The target is a DUF3990 domain-containing protein from Selenomonas ruminantium.

Target sequence: MKLYHGTDLFSAEQILQKGIDISAGRKGLDFGTGFYVTPRLTQAIIWAKGTLAPCVLSMELDEDGLIIKGFDKPNKEWAEFVVRNRLRLPVCVDYDCVYGPMADYGVSRMYAKYMANKLTVEQAIEKVRQDTNGWQWVVLTERAVKNVHDIRKVEI

Starting minibinder sequence: SVLAVLRAERAETLRRLEEDFPNNPDYPDEDEPVPPPPGSGIPGGLTAAEHRQFLRNEVAALDEEIEEEEREEAQ

Backbone model:
Amino acid sequence: MKLYHGTDLFSAEQILQKGIDISAGRKGLDFGTGFYVTPRLTQAIIWAKGTLAPCVLSMELDEDGLIIKGFDKPNKEWAEFVVRNRLRLPVCVDYDCVYGPMADYGVSRMYAKYMANKLTVEQAIEKVRQDTNGWQWVVLTERAVKNVHDIRKVEI
Amino acid sequence: SVLAVLRAERAETLRRLEEDFPNNPDYPDEDEPVPPPPGSGIPGGLTAAEHRQFLRNEVAALDEEIEEEEREEAQ
């Protein structure tokens, strides 16, 4: 499948020369430490536009033989997974890739309100998913990195 | 618990203030754009100063919610 990565030109050139380095990823992200990509070119452009020298890379992921966890919608399971990862709490890490909706910064706060019975889980999810139709994938393992091919710059 | 989640989020937000703005020659200026990590939930298109202020505003909101929850649990 076709995936895109939005970043700066220097980081893009490092990826083109040295490959994807999943260990260089930041901690406390929605789906864990890894290489974040999207099937939506518009989302990758948004990620790149936050840099001084915007660059978008395209690539192909061969999904065969990978353990992939999908969140088709922002539900309770998704929210709990995101909150645990953002707070650096223990999660199941046997997935090669995870995909699903993007979350607002305030997802942990809204989940706490749900835990306190001040919101339903549906109300909490609605407050943290709105205003964006973002979709993200993360590549979490070296096995998944080896299944990524054809990395190239995309004209934006 | 609710307080445990709120305090962990506050601690994580403070950690981002320290880690997301290292003394890095690639980000020398408060007025330059700083890309948020994908999957962080931090808005894009912010300068370094605006990014820091966003995180400070989140800490302030968490402080208020923690204080309210502490009062409720003390009853």

All structures and binding effects described here were predicted by computation, and none was measured.

The first mutant, Phe54Trp, enlarged a ring in the binder's second helix that lay against target Tyr105. By the model, it was less likely to bind than the starting design and was set aside. It could not be placed reliably on the target; perhaps the space beside Tyr105 was too tight for an indole.

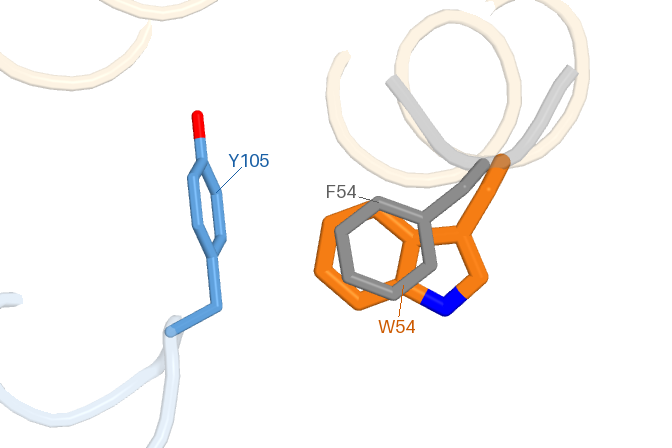
Phe54Trp beside target Tyr105, with the old side chain in gray, the new one in orange and the target in blue. Each close-up shows one of several predicted models, with close polar atoms joined by dashes; only those that persist from model to model count as bonds in the text.

Pro36Ala replaced a binder loop proline that had no lasting contact with the target. The mutation was expected to help, and this mutant became the working design. Alanine found no steady partner either, and binder Pro35 lost its packing against target Thr51, so the contacts did not explain the gain.

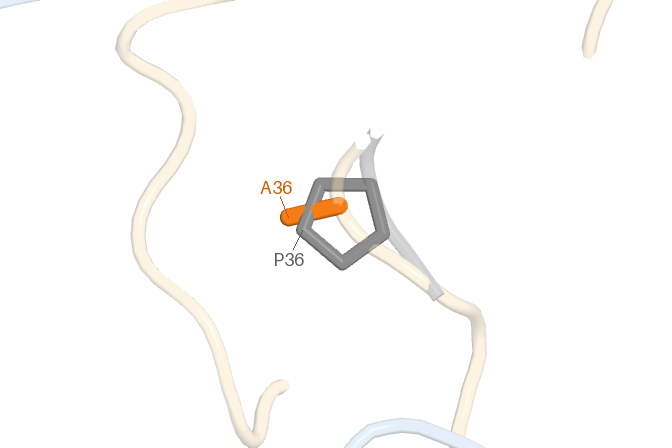
Pro36Ala, with no target residue near enough to draw.

Ser40Glu changed a loop residue that made a backbone hydrogen bond to target Arg86. Binding became far less likely in the model, and serine stayed. No dependable pose emerged. Since nearby target arginines should suit an acid, the trouble may have been the longer side chain or an altered loop shape.

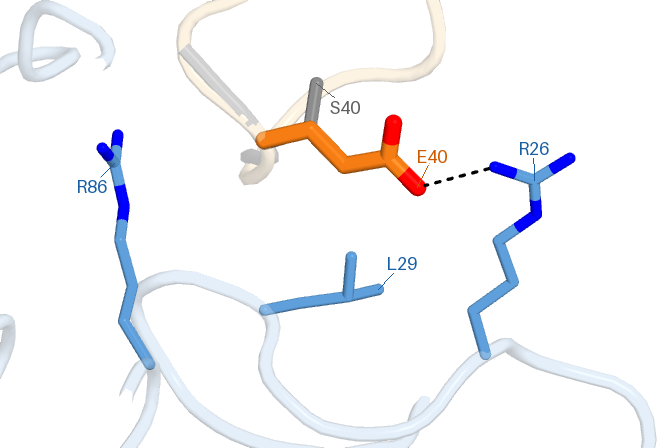
Ser40Glu with target Arg26, Leu29 and Arg86.

In Val34Trp/Pro35Asn/Gly41Ser, the original valine grazed target Gly50, the proline grazed target Gly50 and Thr51, and the glycine shared a backbone hydrogen bond with target Tyr105. These loop mutations were expected to hurt badly and were dropped. The model gave no trustworthy complex. Added bulk or changed backbone preferences could have distorted the loop, but no single mutation could be blamed.

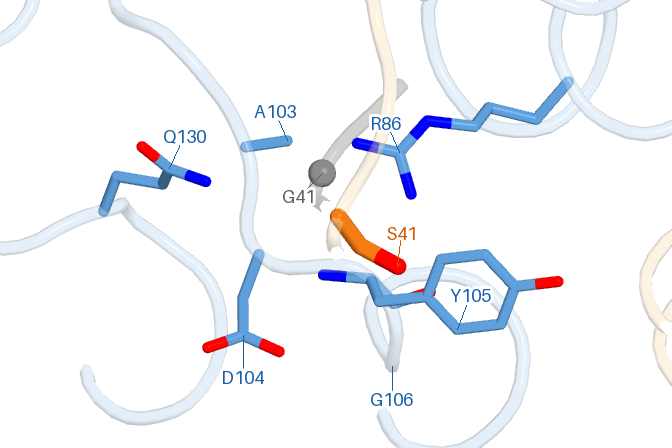
Gly41Ser, overlaid on the earlier pose, with target residues including Arg86, Asp104 and Tyr105.

Arg15Gly/Glu32Val removed a first-helix positive charge close to target Arg88 and a loop acid that brushed target Leu52. The predicted chance of binding hardly moved, so the working design stood. Val32 rested against Leu52, while Gly15 had no steady contact. Any benefit from packing or reduced repulsion may have been offset by glycine's cost to the helix.

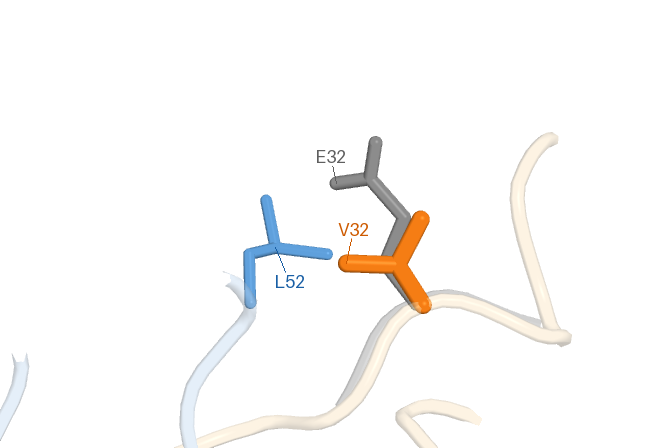
Glu32Val next to target Leu52.

Ala8Gly took away a first-helix methyl group that sat against target Leu87. The model judged this mutant less likely to bind, and it was not kept. Gly8 made no lasting contact and the binder adopted a different pose, suggesting that alanine helped seat the helix, stiffen it, or both.

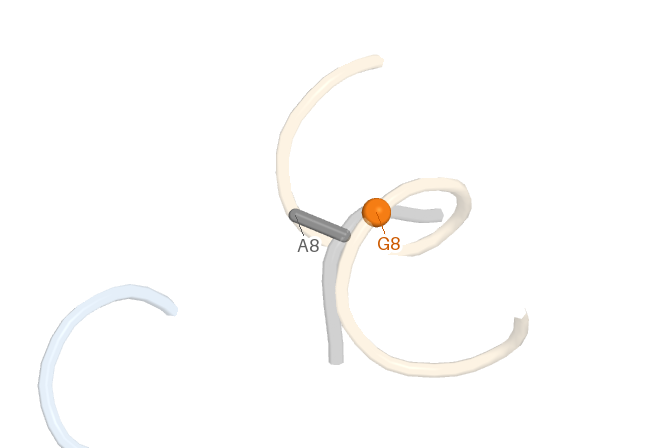
Ala8Gly, with the old binder overlaid on the new pose and no target residue within drawing range.

Thr13Ala/Asp20Phe/Ser40Asn altered a threonine that packed against and hydrogen-bonded to target Tyr105, an aspartate paired with target Arg26, and the serine with a backbone bond to target Arg86. The combination was expected to hurt greatly and was discarded. None of the new residues held a steady contact, and binder Pro33 came away from target Leu52. The lost polar bonds probably mattered, though their shares could not be separated.

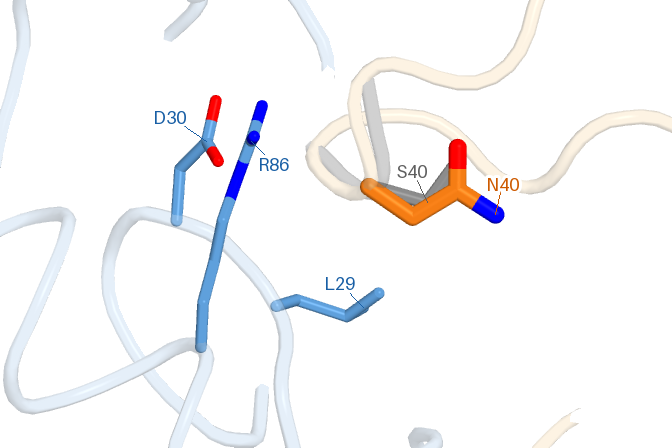
Ser40Asn with target Leu29, Asp30 and Arg86.

Glu9Lys reversed the charge of a first-helix residue that lay against target Ser108 and Arg109 and hydrogen-bonded to the latter's backbone. The mutant was far less likely to bind, by the model, and glutamate was retained. With no reliable pose to inspect, repulsion between lysine and Arg109 was only a plausible explanation.

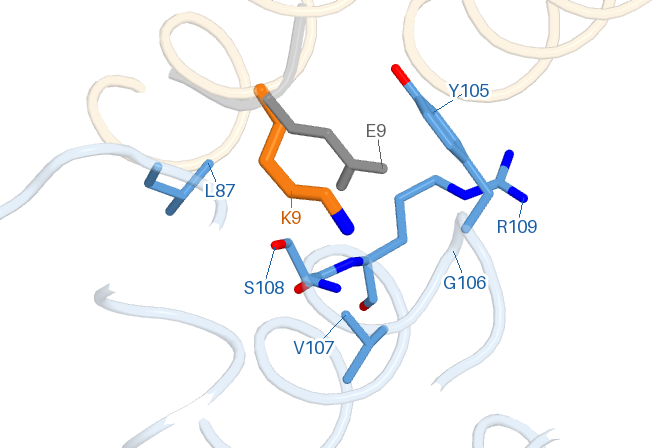
Glu9Lys, overlaid on the earlier pose, near target Leu87 and Tyr105 through Arg109.

Glu19Thr/Leu62Phe/Glu72Ile replaced acids that formed salt bridges with target Arg88 and Lys118, along with a second-helix leucine resting on target Arg109. Modelled binding became much less likely, and the mutations were left behind. The complex could not be predicted with confidence; lost charge pairs, crowding by phenylalanine or both may have been responsible.

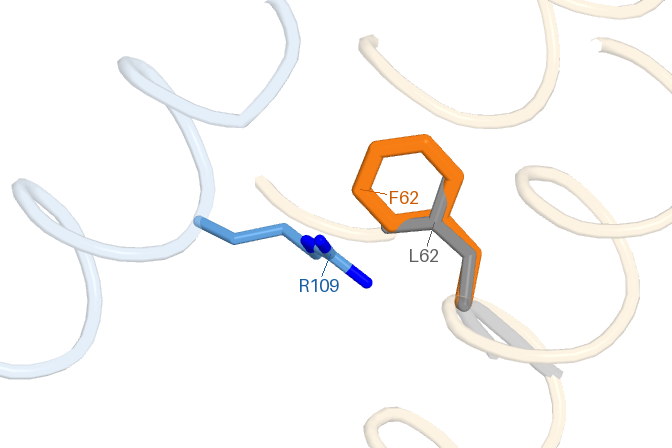
Leu62Phe, overlaid on the earlier pose, beside target Arg109.

Thr13Met changed only the first-helix threonine that touched and hydrogen-bonded to target Tyr105. It was expected to hurt severely and was rejected. Methionine still touched the tyrosine but made no hydrogen bond. Binder Val2 gained contact with target Ala112, while binder Glu9 and Ser40 lost their hydrogen bonds and binder Leu55 left Tyr105. As the earlier alanine-containing mutant also suggested, this site appeared to favor a small side chain with a hydroxyl.

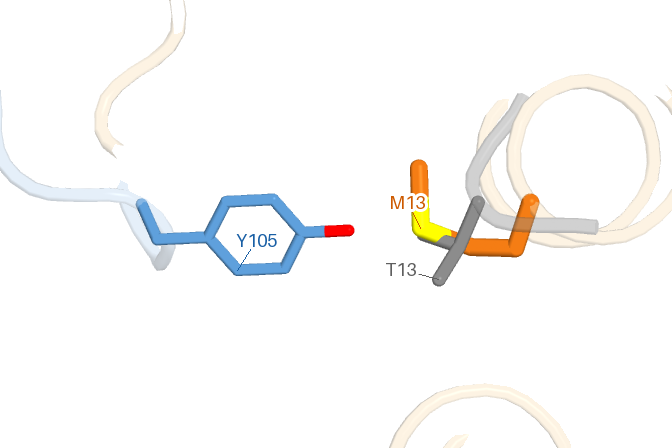
Thr13Met against target Tyr105.

Glu9Arg/Pro38Asp exchanged the glutamate beside target Ser108 and Arg109 and a loop proline nestled against target Tyr36 and Trp47. The model made this pair far less likely to bind, leaving the working design unchanged. No pose was convincing. Arginine may have met the same repulsion as lysine, and aspartate would be costly to bury against aromatic rings.

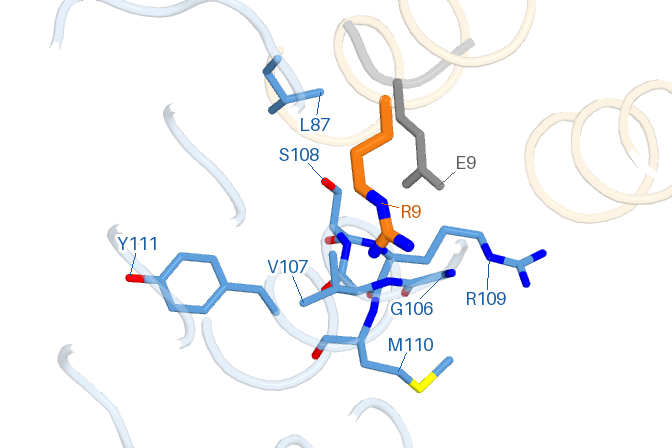
Glu9Arg, overlaid on the earlier pose, near target Leu87 and Gly106 through Tyr111.

Val2Ala/Ala61Lys shortened a first-helix valine lying on target Met115 and Ala116 and lengthened a second-helix alanine that just reached target Arg109. Together they were expected to help, and both entered the working design. Ala2 settled against target Ala112 and Ala116, and Lys61 lay along Arg109 despite their like charges. Binder Glu65 gained a salt bridge to target Lys113, while binder Glu58 lost its bridge to Arg109. A closer fit to this target helix may explain the gain, though neither mutation was tested alone.

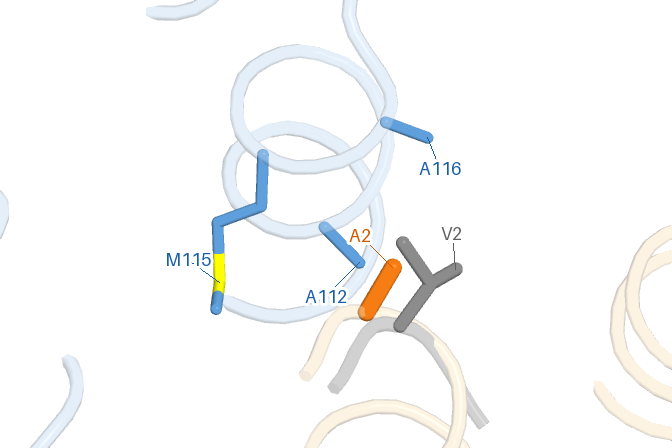
Val2Ala with target Ala112, Met115 and Ala116.

Pro38Leu returned to the proline against target Tyr36 and Trp47. This mutant was about as likely to bind, by the model, and proline was kept. Leucine met the same rings, although binder Gly39 lost a backbone hydrogen bond to target Arg86. The aromatic patch seemed to accept nonpolar side chains other than proline.

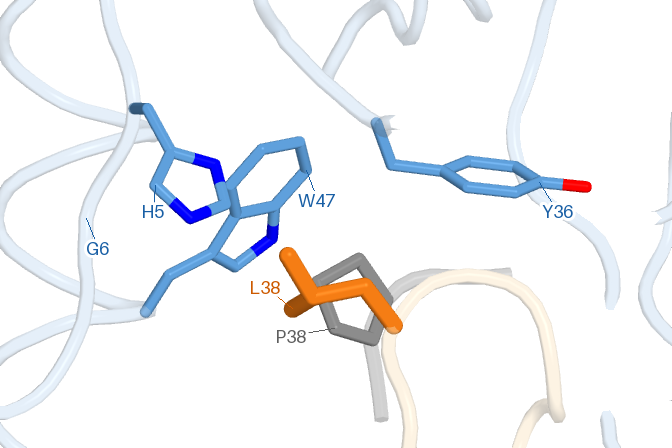
Pro38Leu with target His5, Gly6, Tyr36 and Trp47.

Ala8Leu/Gly41Trp enlarged the alanine on target Leu87 and the glycine bonded to the backbone of target Tyr105. The pair was expected to hurt and was not adopted. Leu8 reached target Leu89 as well as Leu87, and Trp41 pressed against target Arg86 and Tyr105. However, the backbone bond at position 41 disappeared, as did hydrogen bonds from binder Arg16 and Gly39 and the packing of binder Pro33. The extra nonpolar contact apparently did not repay disturbing the loop.

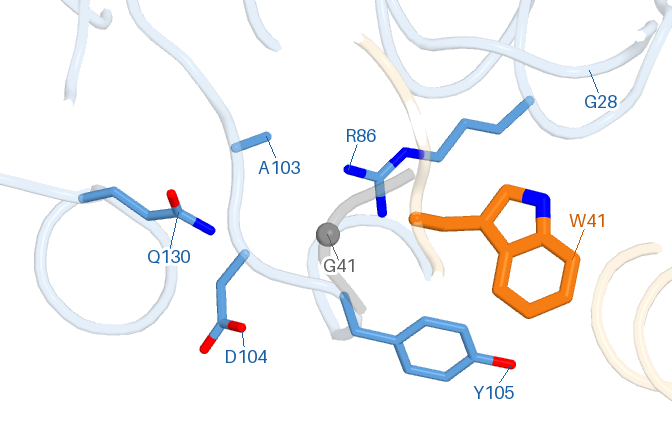
Gly41Trp among target residues including Gly28, Arg86 and Tyr105.

Glu9His/Glu65Asp/Glu69Gln changed glutamates that respectively touched target Leu87 and Ser108, paired with target Arg109 and Lys113, and paired with target Lys118. The model found the mutant more likely to bind, and it became the working design. His9 packed against target Tyr105 and Ser108 and hydrogen-bonded to the tyrosine's backbone. Asp65 kept the salt bridges, and Gln69 hydrogen-bonded to Lys118. Binder Val5 also gained target Leu87, while binder Leu55 lost Tyr105. A compact, largely neutral histidine may have fitted where lysine and arginine did not, but the credit belonged to the set.

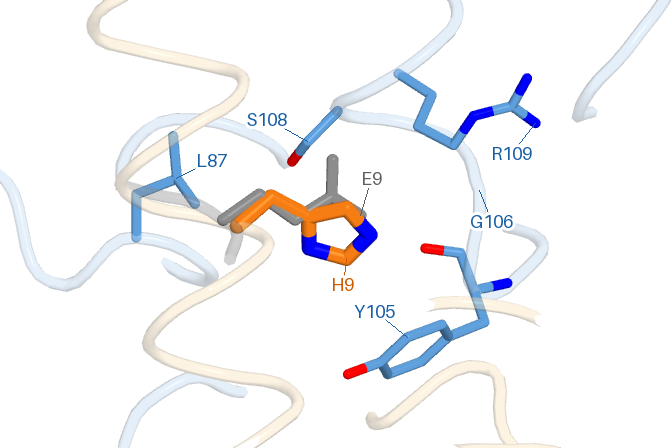
Glu9His with target Leu87, Tyr105, Gly106, Ser108 and Arg109.

Pro38Val/Asp65Glu varied the proline on target Tyr36 and Trp47 and the aspartate bridging target Arg109 and Lys113. It was expected neither to help nor to hurt, and was not carried forward. Both new residues preserved those contacts, and binder Leu55 and Glu58 regained their packing and salt bridge, respectively. Nonpolar character at 38 and negative charge at 65 seemed to matter more than exact shape.

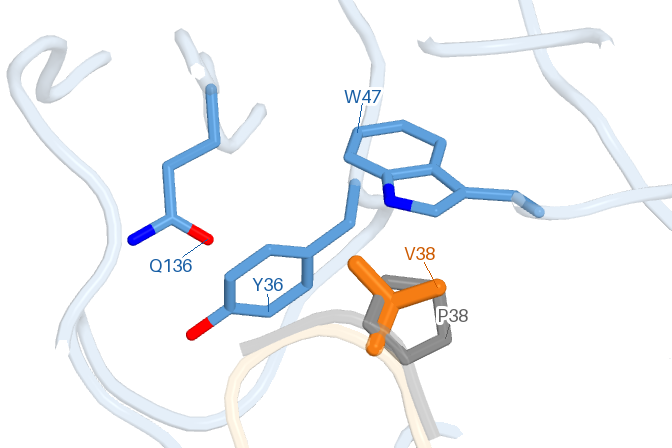
Pro38Val with target Tyr36, Trp47 and Gln136.

Glu12Pro replaced a first-helix glutamate that formed a salt bridge with target Arg88. The predicted likelihood of binding fell steeply, so glutamate remained. Proline only skimmed target Arg86, Leu87 and Arg88. Binder Val5 lost target Leu87 and Ser108, and binder His9 traded packing on target Tyr105 for Leu87. Proline probably distorted the helix as well as removing the charge pair.

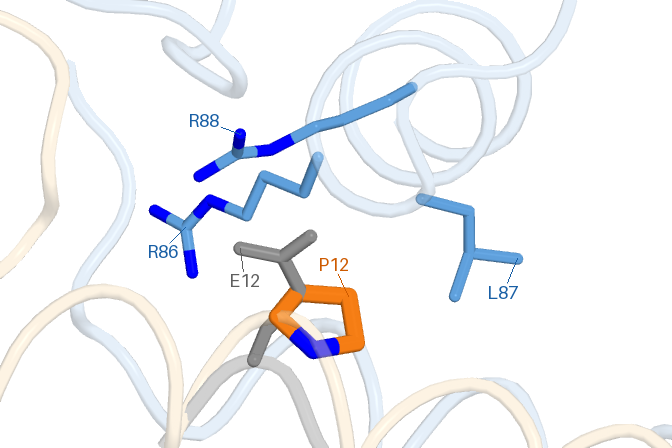
Glu12Pro beside target Arg86, Leu87 and Arg88.

Val5Ile added a carbon to a first-helix residue surrounded by target Leu87, Ser108, Ala112 and Met115. The model saw no real change in the chance of binding, and valine stayed. Isoleucine kept those neighbors and also reached target Tyr111, suggesting that the site had spare room but little to gain from filling it.

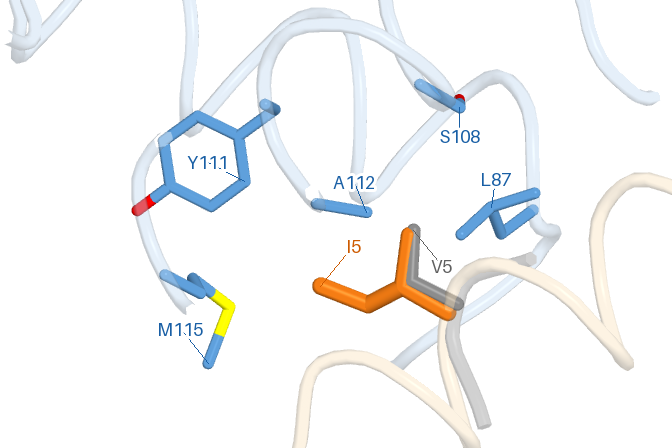
Val5Ile with target Leu87, Ser108, Tyr111, Ala112 and Met115.

The best design overall carried Val2Ala/Glu9His/Pro36Ala/Ala61Lys/Glu65Asp/Glu69Gln. By the model, it was far more likely to bind than the starting design, and its interface was predicted with confidence.

Final sequence: SALAVLRAHRAETLRRLEEDFPNNPDYPDEDEPVPAPPGSGIPGGLTAAEHRQFLRNEVAKLDEDIEEQEREEAQ

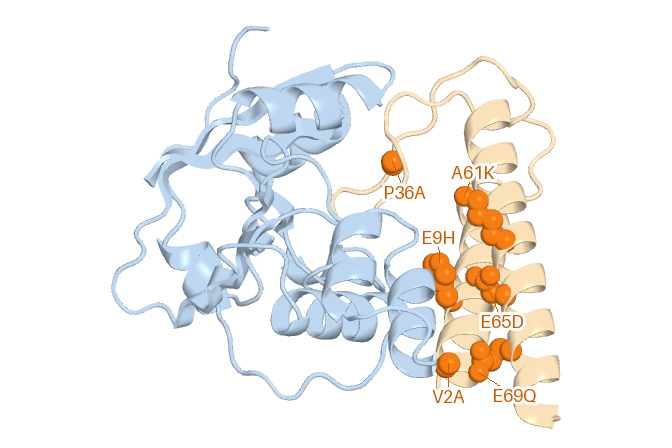
The final complex, with the target in pale blue, the binder in pale orange and side chains that differ from the start as orange spheres.

The predictions favored a binder that surrounded target Tyr105, using His9, Thr13 and Arg16 from the first helix, Gly41 and Ile42 from the loop, and Phe54 and Glu58 from the second helix. They favored small to medium nonpolar side chains at binder positions 2, 5 and 8, facing target Leu87 and the helix around target Ala112. Binder position 38 accepted proline, leucine or valine against target Tyr36 and Trp47, and alanine was preferred to proline at binder position 36. Acids at binder positions 12, 20, 65 and 72 complemented the target's arginines and lysines, while neutral glutamine sufficed at 69.

The single mutations argued against lysine at binder position 9, glycine at 8, proline at 12, methionine at 13, glutamate at 40 and tryptophan at 54. Less directly, the combined mutants argued against replacing Gly41, placing an acid at 38 or stripping several salt bridges at once. Overall, the predictions favored keeping the first helix intact and the loop's backbone hydrogen bonds to the target in place over adding bulk for more contact.